# A minibinder for an exposed phenylalanine on a TonB family protein

A phenylalanine stands out from a β-strand of the target, a TonB family protein from Cellulophaga, with arginines lying close around it.

Target sequence: MLYNHTMKKIYVLALLFLAFQNVATAQQETIIEEIEIREVEDVEEMTEIPFSVLDIAPLFPGCENDSSEDKKDCFQQKIFDHISANFIYPEEAKKNNIQGRVFSRFIIDGTGKITNITVRGPHELLENEAKRITALIPNMLEPGQHGGEIVRTLYSIPLTFKL

Starting minibinder, 92 residues: MIEIDKGKYNKGDKRFTRRDFNELEARAVDMLIEVYDNLSEEQQEEVFKKQEEFYEKIDKAKKEPDPDPELKKLFEEFEERKKEFEELVKRN

In silico complex, binder last:
């Protein structure tokens, strides 16, 4: 019976170890949730500044060697080149002579990511293409800055669909 | 709270250049998007129509060899449009 008492003690230690693992896992999940909450709150409270009045434009890939003022011009040219390179007139819209202007706005967040794409246009087919093109814009290498602080950048463009 | 006005675009004594068409267009898009969801469907259609009419003027102005006098007129017209859109929002 000495063997059974030893096995019981080992089994009890194993159960305590498993319970300890569960507590550690719960603590990990709590820490993760706290971090995620803080990150979301910081992003939501970050100031949004229109591109036109920024001190420092977001750094578009390929604009690394430009001066601060030239970076705004470089950014705008890269946006224009991106739209030109990725534009596809939707075939259904083309077949039905659906044309018009889509008014787009998006945000470059504090990490340089494109977010909050908003489009307003005369037809869903055109709006969907404008949204697709905008979603393909590469992440910025650096976010916009204003007053020495990282900010969210508002950028707005019209997109013309003409046959 | 709707915030349409980010400050009047002012060049001081400097002439407008073709880059300033980008600024005008960005401001016009921004104003439309800021007001749109606060308008009735009928008002939404009207502001789209006015927006398209304004862009027709912009497109015509871009074809002129000297952008300065054209952009002076268009930025003045934009300020009038801003007042009109602010009044539409107040009525809702």
């Amino acid at each position: 019976m000495l063997y059974n008492h030893t096995m019981k003690k080992i089994y009890v230690l194993a159960l305590l170890f498993l319970a300890f693992q569960n507590v550690a896992t719960a603590q990990q999940e709590t820490i993760i949730e706290e971090i995620e909450i803080r990150e979301v709150e910081d992003v939501e409270e970050m100031t949004e500044i229109p591109f036109s009045v920024l001190d420092i434009a977001p750094l578009f890939p390929g604009c690394e060697n430009d001066s601060s003022e030239d970076k705004k011009d470089c950014f705008q040219q890269k946006i224009f080149d991106h739209i030109s390179a990725n534009f596809i007139y939707p075939e259904e819209a083309k077949k039905n002579n659906i044309q018009g202007r889509v008014f787009s706005r998006f945000i470059i967040d504090g990490t340089g990511k494109i977010t909050n794409i908003t489009v307003r246009g005369p037809h869903e087919l055109l709006e969907n293409e404008a949204k697709r093109i905008t979603a393909l814009i590469p992440n910025m290498l650096e976010p916009g800055q204003h007053g020495g602080e990282i900010v969210r950048t508002l950028y707005s463009i019209p997109l013309t669909f003409k046959l | 709270m709707i915030e349409i006005d980010k400050g009047k675009y002012n060049k001081g004594d400097k002439r407008f250049t073709r880059r300033d068409f980008n600024e005008l267009e960005a401001r016009a898009v921004d104003m439309l998007i800021e007001v749109y969801d606060n308008l009735s469907e009928e008002q939404q259609e009207e502001v789209f129509k006015k927006q398209e009419e304004f862009y027709e003027k912009i497109d015509k102005a871009k074809k002129e060899p000297d952008p300065d006098p054209e952009l002076k007129k268009l930025f003045e017209e934009f300020e009038e449009r801003k007042k009109e859109f602010e009044e539409l929002v107040k009525r809702n």

The binder lays its second and third helices over this residue, target Phe103, and pairs acidic side chains with target Arg101, Arg105 and Arg120. The second helix also reaches a short target helix bearing Ser52. All structures and binding outcomes here are computed predictions, and none has been measured. Each variant is made from the best design so far, called the incumbent, and compared with it.

## 1. Asp5Phe and Asn22Gln

Binder Asp5, in the first helix, has no lasting target contact, and Asn22, in the second, only grazes target Gln76. Status of the pair: predicted affinity improves over the starting design, and both are carried forward.

Phe5 rests on target Pro50 and Leu154, Gln22 reaches target Tyr155, and binder Ile4 gains contact with Pro50. The larger side chains probably cover more nonpolar surface, though their contributions cannot be separated.

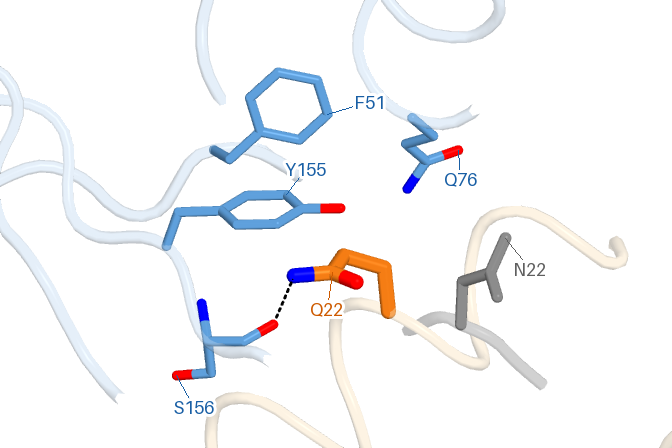
Asn22Gln, with the old side chain gray, the new one orange, and target Phe51, Gln76, Tyr155 and Ser156 blue. In every panel, a dashed line is a polar contact in that particular model; only those that persist from model to model count as bonds in the text.

## 2. Ile4Leu and Gln51Lys

Binder Ile4 touches target Pro50, while Gln51, in the third helix, lies against target Phe103. Introduce these replacements and the result is a steep decline in predicted binding.

The variant cannot be placed reliably on the target. Lysine may be repelled by the arginines around Phe103, but the reshaped side chain at position 4 could also matter.

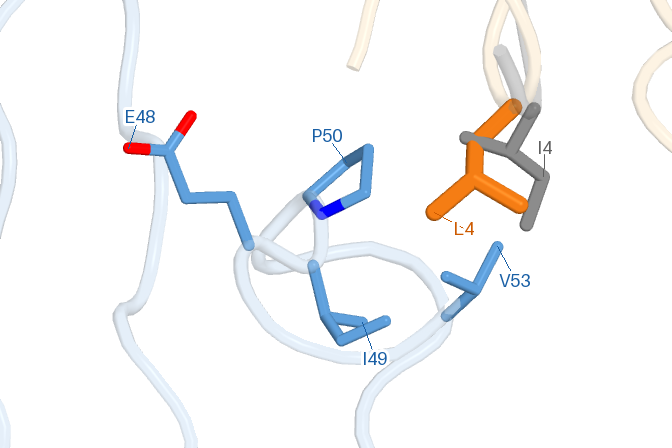
Ile4Leu beside target Glu48, Ile49, Pro50 and Val53.

## 3. Glu23Asp and Asp37Val

On the binder's second helix, Glu23 hydrogen-bonds to target Ser52 and Asp37 forms a salt bridge with target Arg120. Applied to the incumbent, the pair is predicted to disfavor binding.

The binder shifts. Asp23 keeps the hydrogen bond, whereas Val37 scarcely reaches Arg120, making the lost charge pair the likelier cause.

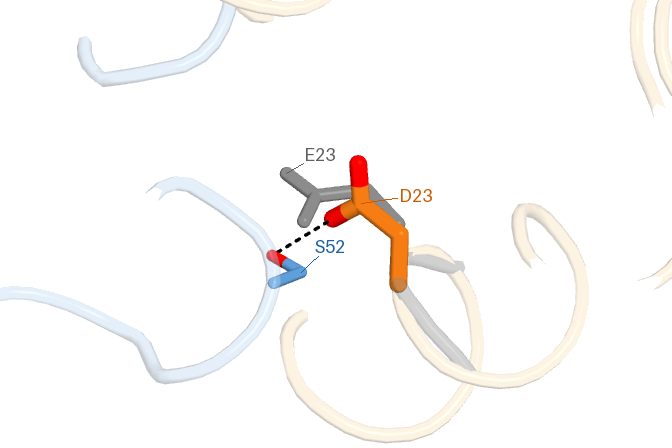
Glu23Asp near target Ser52, with the earlier binder superimposed on the new pose.

## 4. Tyr55Gln

Binder Tyr55, in the third helix, lies against target Arg101, Phe103 and Pro158. The verdict on this replacement: computed affinity improves, and Gln55 joins the incumbent.

Glutamine keeps the same partners while its neighbors adjust. Binder Glu56 takes over a salt bridge to Arg101 from binder Glu52, which now meets Phe103. A slimmer, flexible side chain may let the helix settle more comfortably.

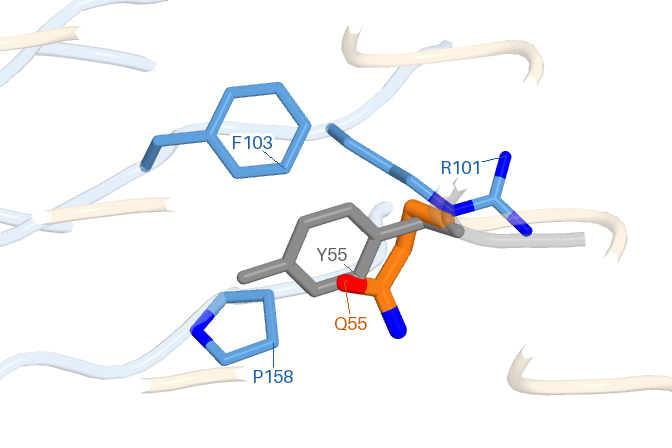
Tyr55Gln among target Arg101, Phe103 and Pro158.

## 5. Val29Glu and Asp59Asn

Binder Val29, midway along the second helix, sits on target Phe103 and Ser156, and Asp59, in the third, pairs with target Arg101. Make both replacements and modelled binding falls sharply.

No dependable arrangement of the complex emerges. Burying a carboxylate beside the aromatic ring is probably costly, and neutralizing Asp59 would also remove a salt bridge.

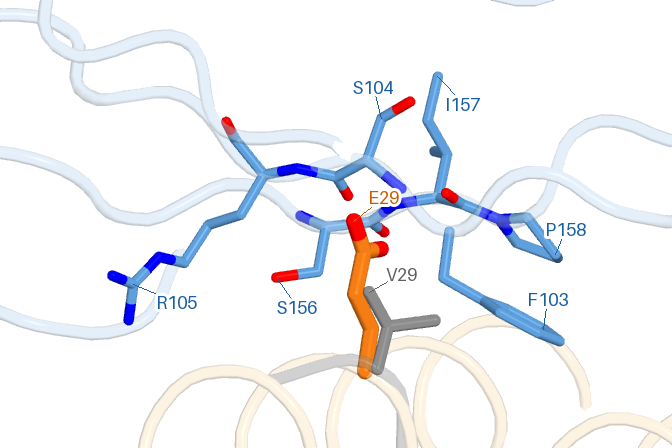
Val29Glu overlaid on the earlier pose, near target Phe103, Arg105, Ser156 and Pro158.

## 6. Ile33Ser

Binder Ile33, a helical turn beyond Val29, rests against target Arg105 and Thr118. In the incumbent, serine here strongly disfavors predicted binding.

Ser33 still touches Arg105, but the binder moves, and its Asp30 and Glu34 lose their salt bridges to that arginine. Isoleucine's nonpolar bulk appears to brace Arg105 where the acids can reach it.

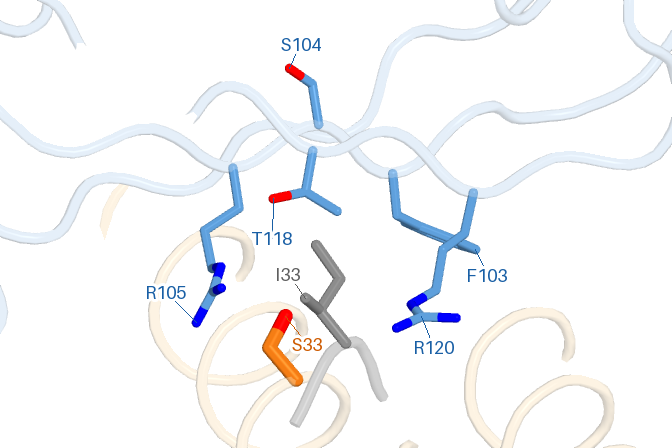
Ile33Ser with target Phe103, Arg105, Thr118 and Arg120.

## 7. Asp30Leu and Ile33Asp

Binder Asp30 pairs with target Arg105, next to the contact Ile33 makes with Arg105 and Thr118. Status of this exchange: expected affinity drops far below the incumbent's.

Leu30 meets target Leu154, and Asp33 forms salt bridges with target Arg105 and Arg120. However, binder Glu34 loses Arg105 and binder Leu32 leaves target Phe103. New charge pairs seem a poor substitute for the original arrangement of nonpolar packing with acids alongside.

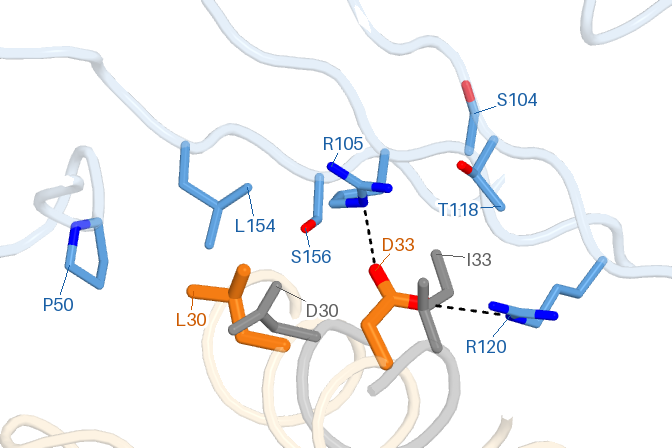
Ile33Asp and Asp30Leu facing target Arg105, Thr118, Arg120 and Leu154.

## 8. Asp30Tyr and Leu32Met

Binder Asp30 holds its salt bridge to target Arg105, and Leu32, on the same helix, touches target Phe103. Introduce the two replacements and a decline in computed binding follows.

Tyr30 hydrogen-bonds to target Glu48 and lies along target Arg105 and Leu154, while Met32 spans target Phe103 and Arg120. These additions may not repay the missing salt bridge, although methionine could carry its own cost.

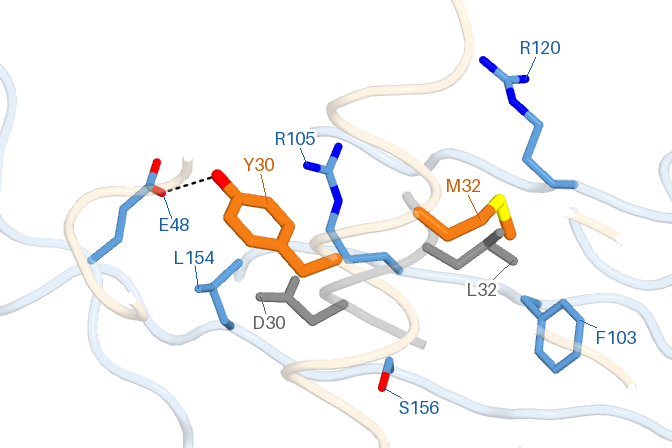
Asp30Tyr and Leu32Met with target Glu48, Phe103, Arg105, Arg120 and Leu154.

## 9. Glu25Leu and Phe48Tyr

Binder Glu25, in the second helix, touches target Pro158. Binder Phe48, in the third, nestles among target Phe103, Arg120, Gly121 and Pro122. Applied together, the replacements are predicted to disfavor binding heavily.

The placement of the binder is too uncertain for contacts to explain the loss or assign it to either change.

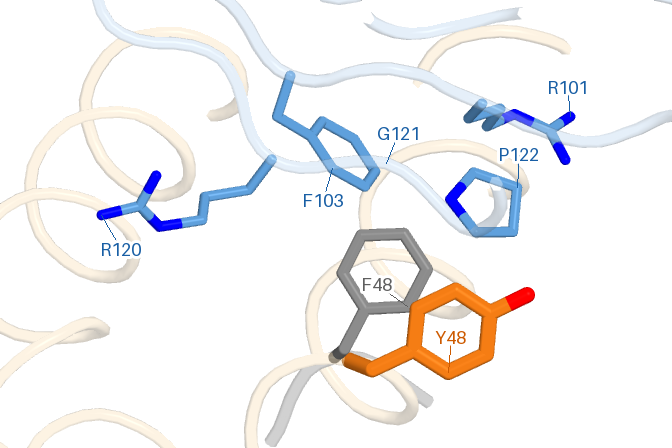
Phe48Tyr superimposed on the earlier pose, with target Arg101, Phe103, Arg120, Gly121 and Pro122.

## 10. Arg27Thr and Leu32Gln

On the binder's second helix, Arg27 has no persistent partner and Leu32 leans on target Phe103. The outcome for this pair: modelled affinity is greatly diminished.

The binder changes position, with Thr27 just brushing target Ser52 and Gln32 hardly touching target Phe103 and Arg120. A polar amide probably covers the ring less well than leucine does.

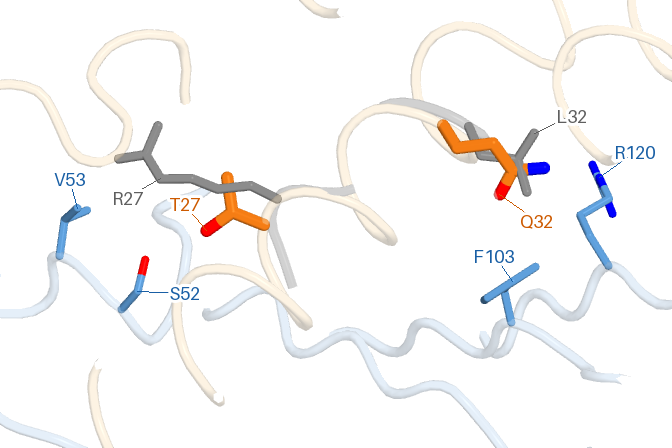
Leu32Gln and Arg27Thr with target Ser52, Val53, Phe103 and Arg120.

## 11. Arg19His and Phe48Tyr

Binder Arg19, early in the second helix, forms a salt bridge with target Asp73, and binder Phe48 lies between target Phe103 and the Gly121–Pro122 loop. Make these replacements and predicted binding improves, so both are kept.

His19 only skims the target. Tyr48 retains most of the ring's packing and adds a hydrogen bond to the backbone of target Arg101, a plausible source of the gain. Its success in this pairing suggests that Glu25Leu is the liability in variant 9.

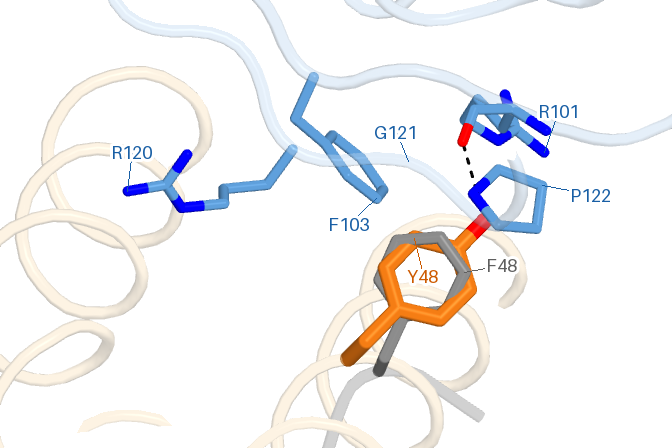
Phe48Tyr among target Arg101, Phe103, Arg120, Gly121 and Pro122.

## 12. Tyr9Asp and Ala26Ile

Binder Tyr9 lies in a loop without a regular target partner, and Ala26, in the second helix, touches target Leu154. Applied to the incumbent, the pair favors computed binding, and both are carried forward.

Asp9 likewise finds no partner, but Ile26 contacts target Pro50, Phe51, Leu154 and Tyr155. It probably fills a hydrophobic recess that alanine leaves largely empty.

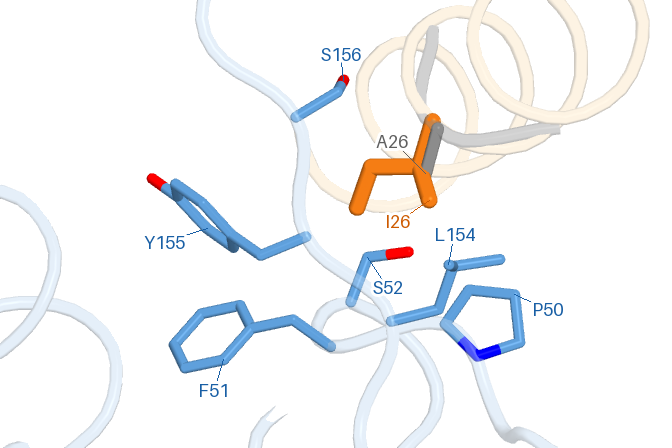
Ala26Ile beside target Pro50, Phe51, Leu154 and Tyr155.

## 13. His19Arg and Ile26Ala

Binder His19 now grazes target Ser52 and Lys72, while Ile26 occupies the recess beside target Phe51. Status of the double reversion: predicted affinity is diminished relative to the incumbent.

Arg19 forms salt bridges with target Glu69 and Asp73, but Ala26 touches only target Ser156, and binder Gln22 and Glu23 lose some contacts around target Ser52. Emptying the recess seems to outweigh any help from the charge pairs.

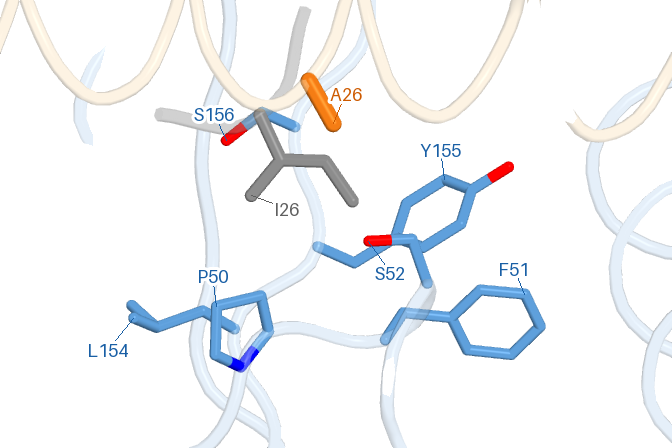
Ile26Ala with target Pro50, Phe51, Ser52, Leu154, Tyr155 and Ser156.

## 14. Asp37Trp and Glu52Trp

Binder Asp37 and Glu52, on the second and third helices, pair with target Arg120 and Arg101 respectively. Introduce tryptophan at both and the prediction is a large decline in binding.

The binder finds no convincing fit. Two salt bridges are forfeited, and the bulky indole rings may also crowd the interface.

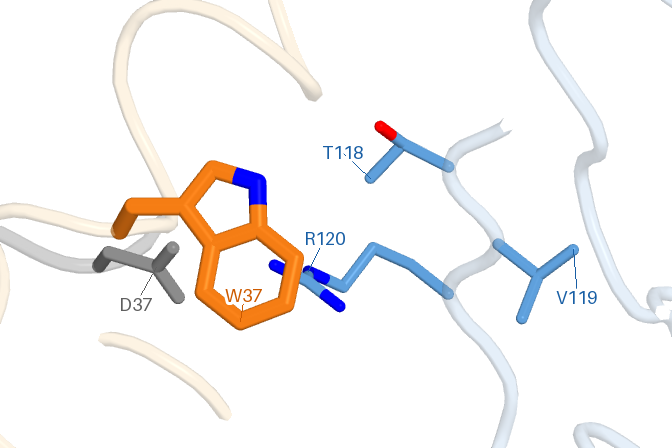
Asp37Trp overlaid on the earlier pose, beside target Thr118, Val119 and Arg120.

## 15. His19Arg

Binder His19, with its glancing contacts to target Ser52 and Lys72, is now replaced alone. Applied to the incumbent, the change is roughly neutral for predicted binding, and histidine stays.

Arg19 pairs with target Glu69 and Asp73 and hydrogen-bonds to target Gln76, but also approaches the positive charge of Lys72. Repulsion and the cost of shedding water may cancel the gains. This result points to Ile26Ala as the cause of the decline in variant 13.

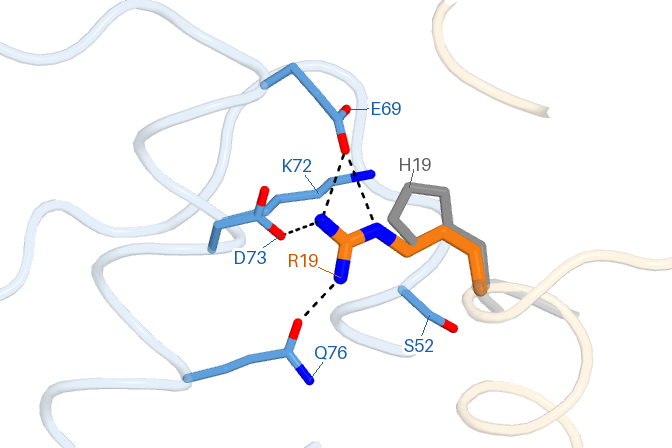
His19Arg near target Ser52, Glu69, Lys72, Asp73 and Gln76.

## 16. Glu34Gln and Tyr48Glu

Binder Glu34 pairs with target Arg105. Binder Tyr48 bonds to the backbone of target Arg101 and covers target Phe103, Gly121 and Pro122. The verdict on the pair: computed affinity is far lower than the incumbent's.

No trustworthy structure of the complex results. Glutamate is unlikely to reproduce the ring's packing, and glutamine cannot form a salt bridge, so either could contribute.

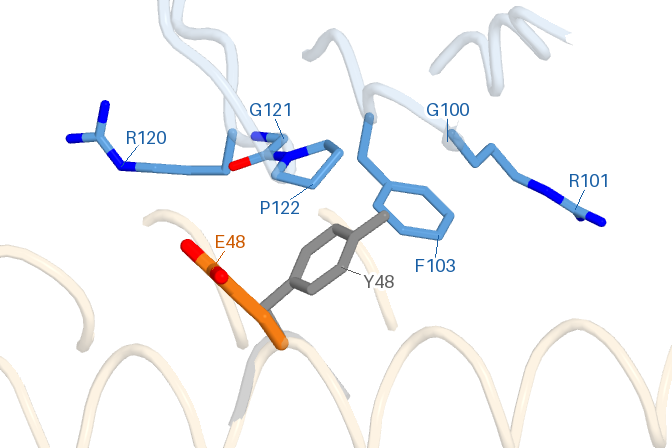
Tyr48Glu superimposed on the earlier pose, with target Arg101, Phe103, Gly121 and Pro122.

## 17. Leu32Glu

In the incumbent, binder Leu32 lies against target Arg120. Put glutamate there and expected binding declines steeply.

The binder's position becomes uncertain. Although an acid might seem to suit an arginine, this position also borders target Phe103 and probably needs a nonpolar surface, consistent with the glutamine in variant 10.

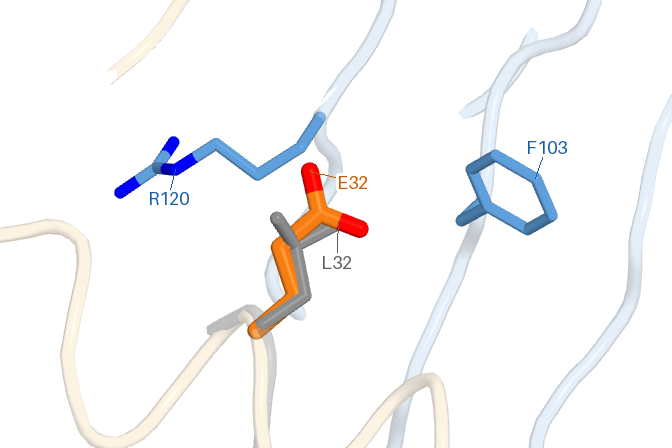
Leu32Glu placed on the earlier pose, next to target Phe103 and Arg120.

## 18. Asp30Pro and Gln55Glu

Binder Asp30 pairs with target Arg105 and touches target Leu154, close to the like charge of target Glu48. Binder Gln55 rests on target Arg101 and Phe103. Applied together, these replacements strongly disfavor modelled binding.

No reliable contacts can be assigned. Proline removes a salt bridge and probably distorts the second helix, while a charge beside Phe103 may add to the penalty.

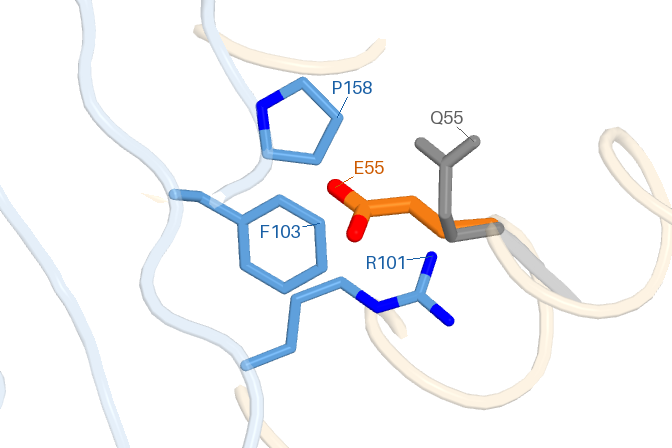
Gln55Glu overlaid on the earlier pose, with target Arg101, Phe103 and Pro158.

## What the target asks of a binder

The best design is variant 12, which carries Asp5Phe, Tyr9Asp, Arg19His, Asn22Gln, Ala26Ile, Phe48Tyr and Tyr55Gln. Its predicted binding is far better than that of the starting design, and its interface is modelled with confidence.

Final sequence: MIEIFKGKDNKGDKRFTRHDFQELEIRAVDMLIEVYDNLSEEQQEEVYKKQEEFQEKIDKAKKEPDPDPELKKLFEEFEERKKEFEELVKRN

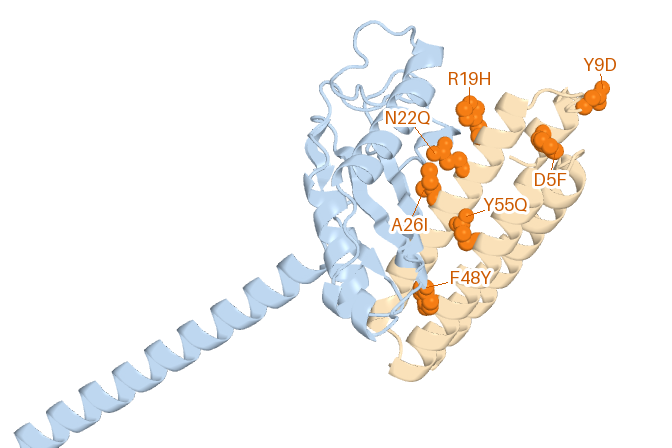
The final complex, with the target pale blue, the binder pale orange, and side chains that differ from the start as orange spheres.

The predictions favor a nonpolar stripe along the binder's second helix: Ile26 in the recess by target Phe51 and Tyr155, Val29 on target Phe103, and Leu32 and Ile33 against target Arg120 and Arg105. On the third helix they favor an aromatic hydrogen-bond donor at position 48 and glutamine over tyrosine at 55. Around this core, binder Asp30 and Glu34 pair with target Arg105, binder Asp37 with target Arg120, and binder Glu52 and Asp59 with target Arg101.

The evidence is most direct at binder positions 32, 33 and 55, each replaced alone, whereas the case for the acids rests on paired replacements. Extra salt bridges from position 19 bring no computed benefit. The predictions argue against polar or charged residues in the stripe, proline within the helix, and trading away the surrounding acids. They favor a binder that covers Phe103 and the nearby recess while keeping its carboxylates at the edges, within reach of the arginines.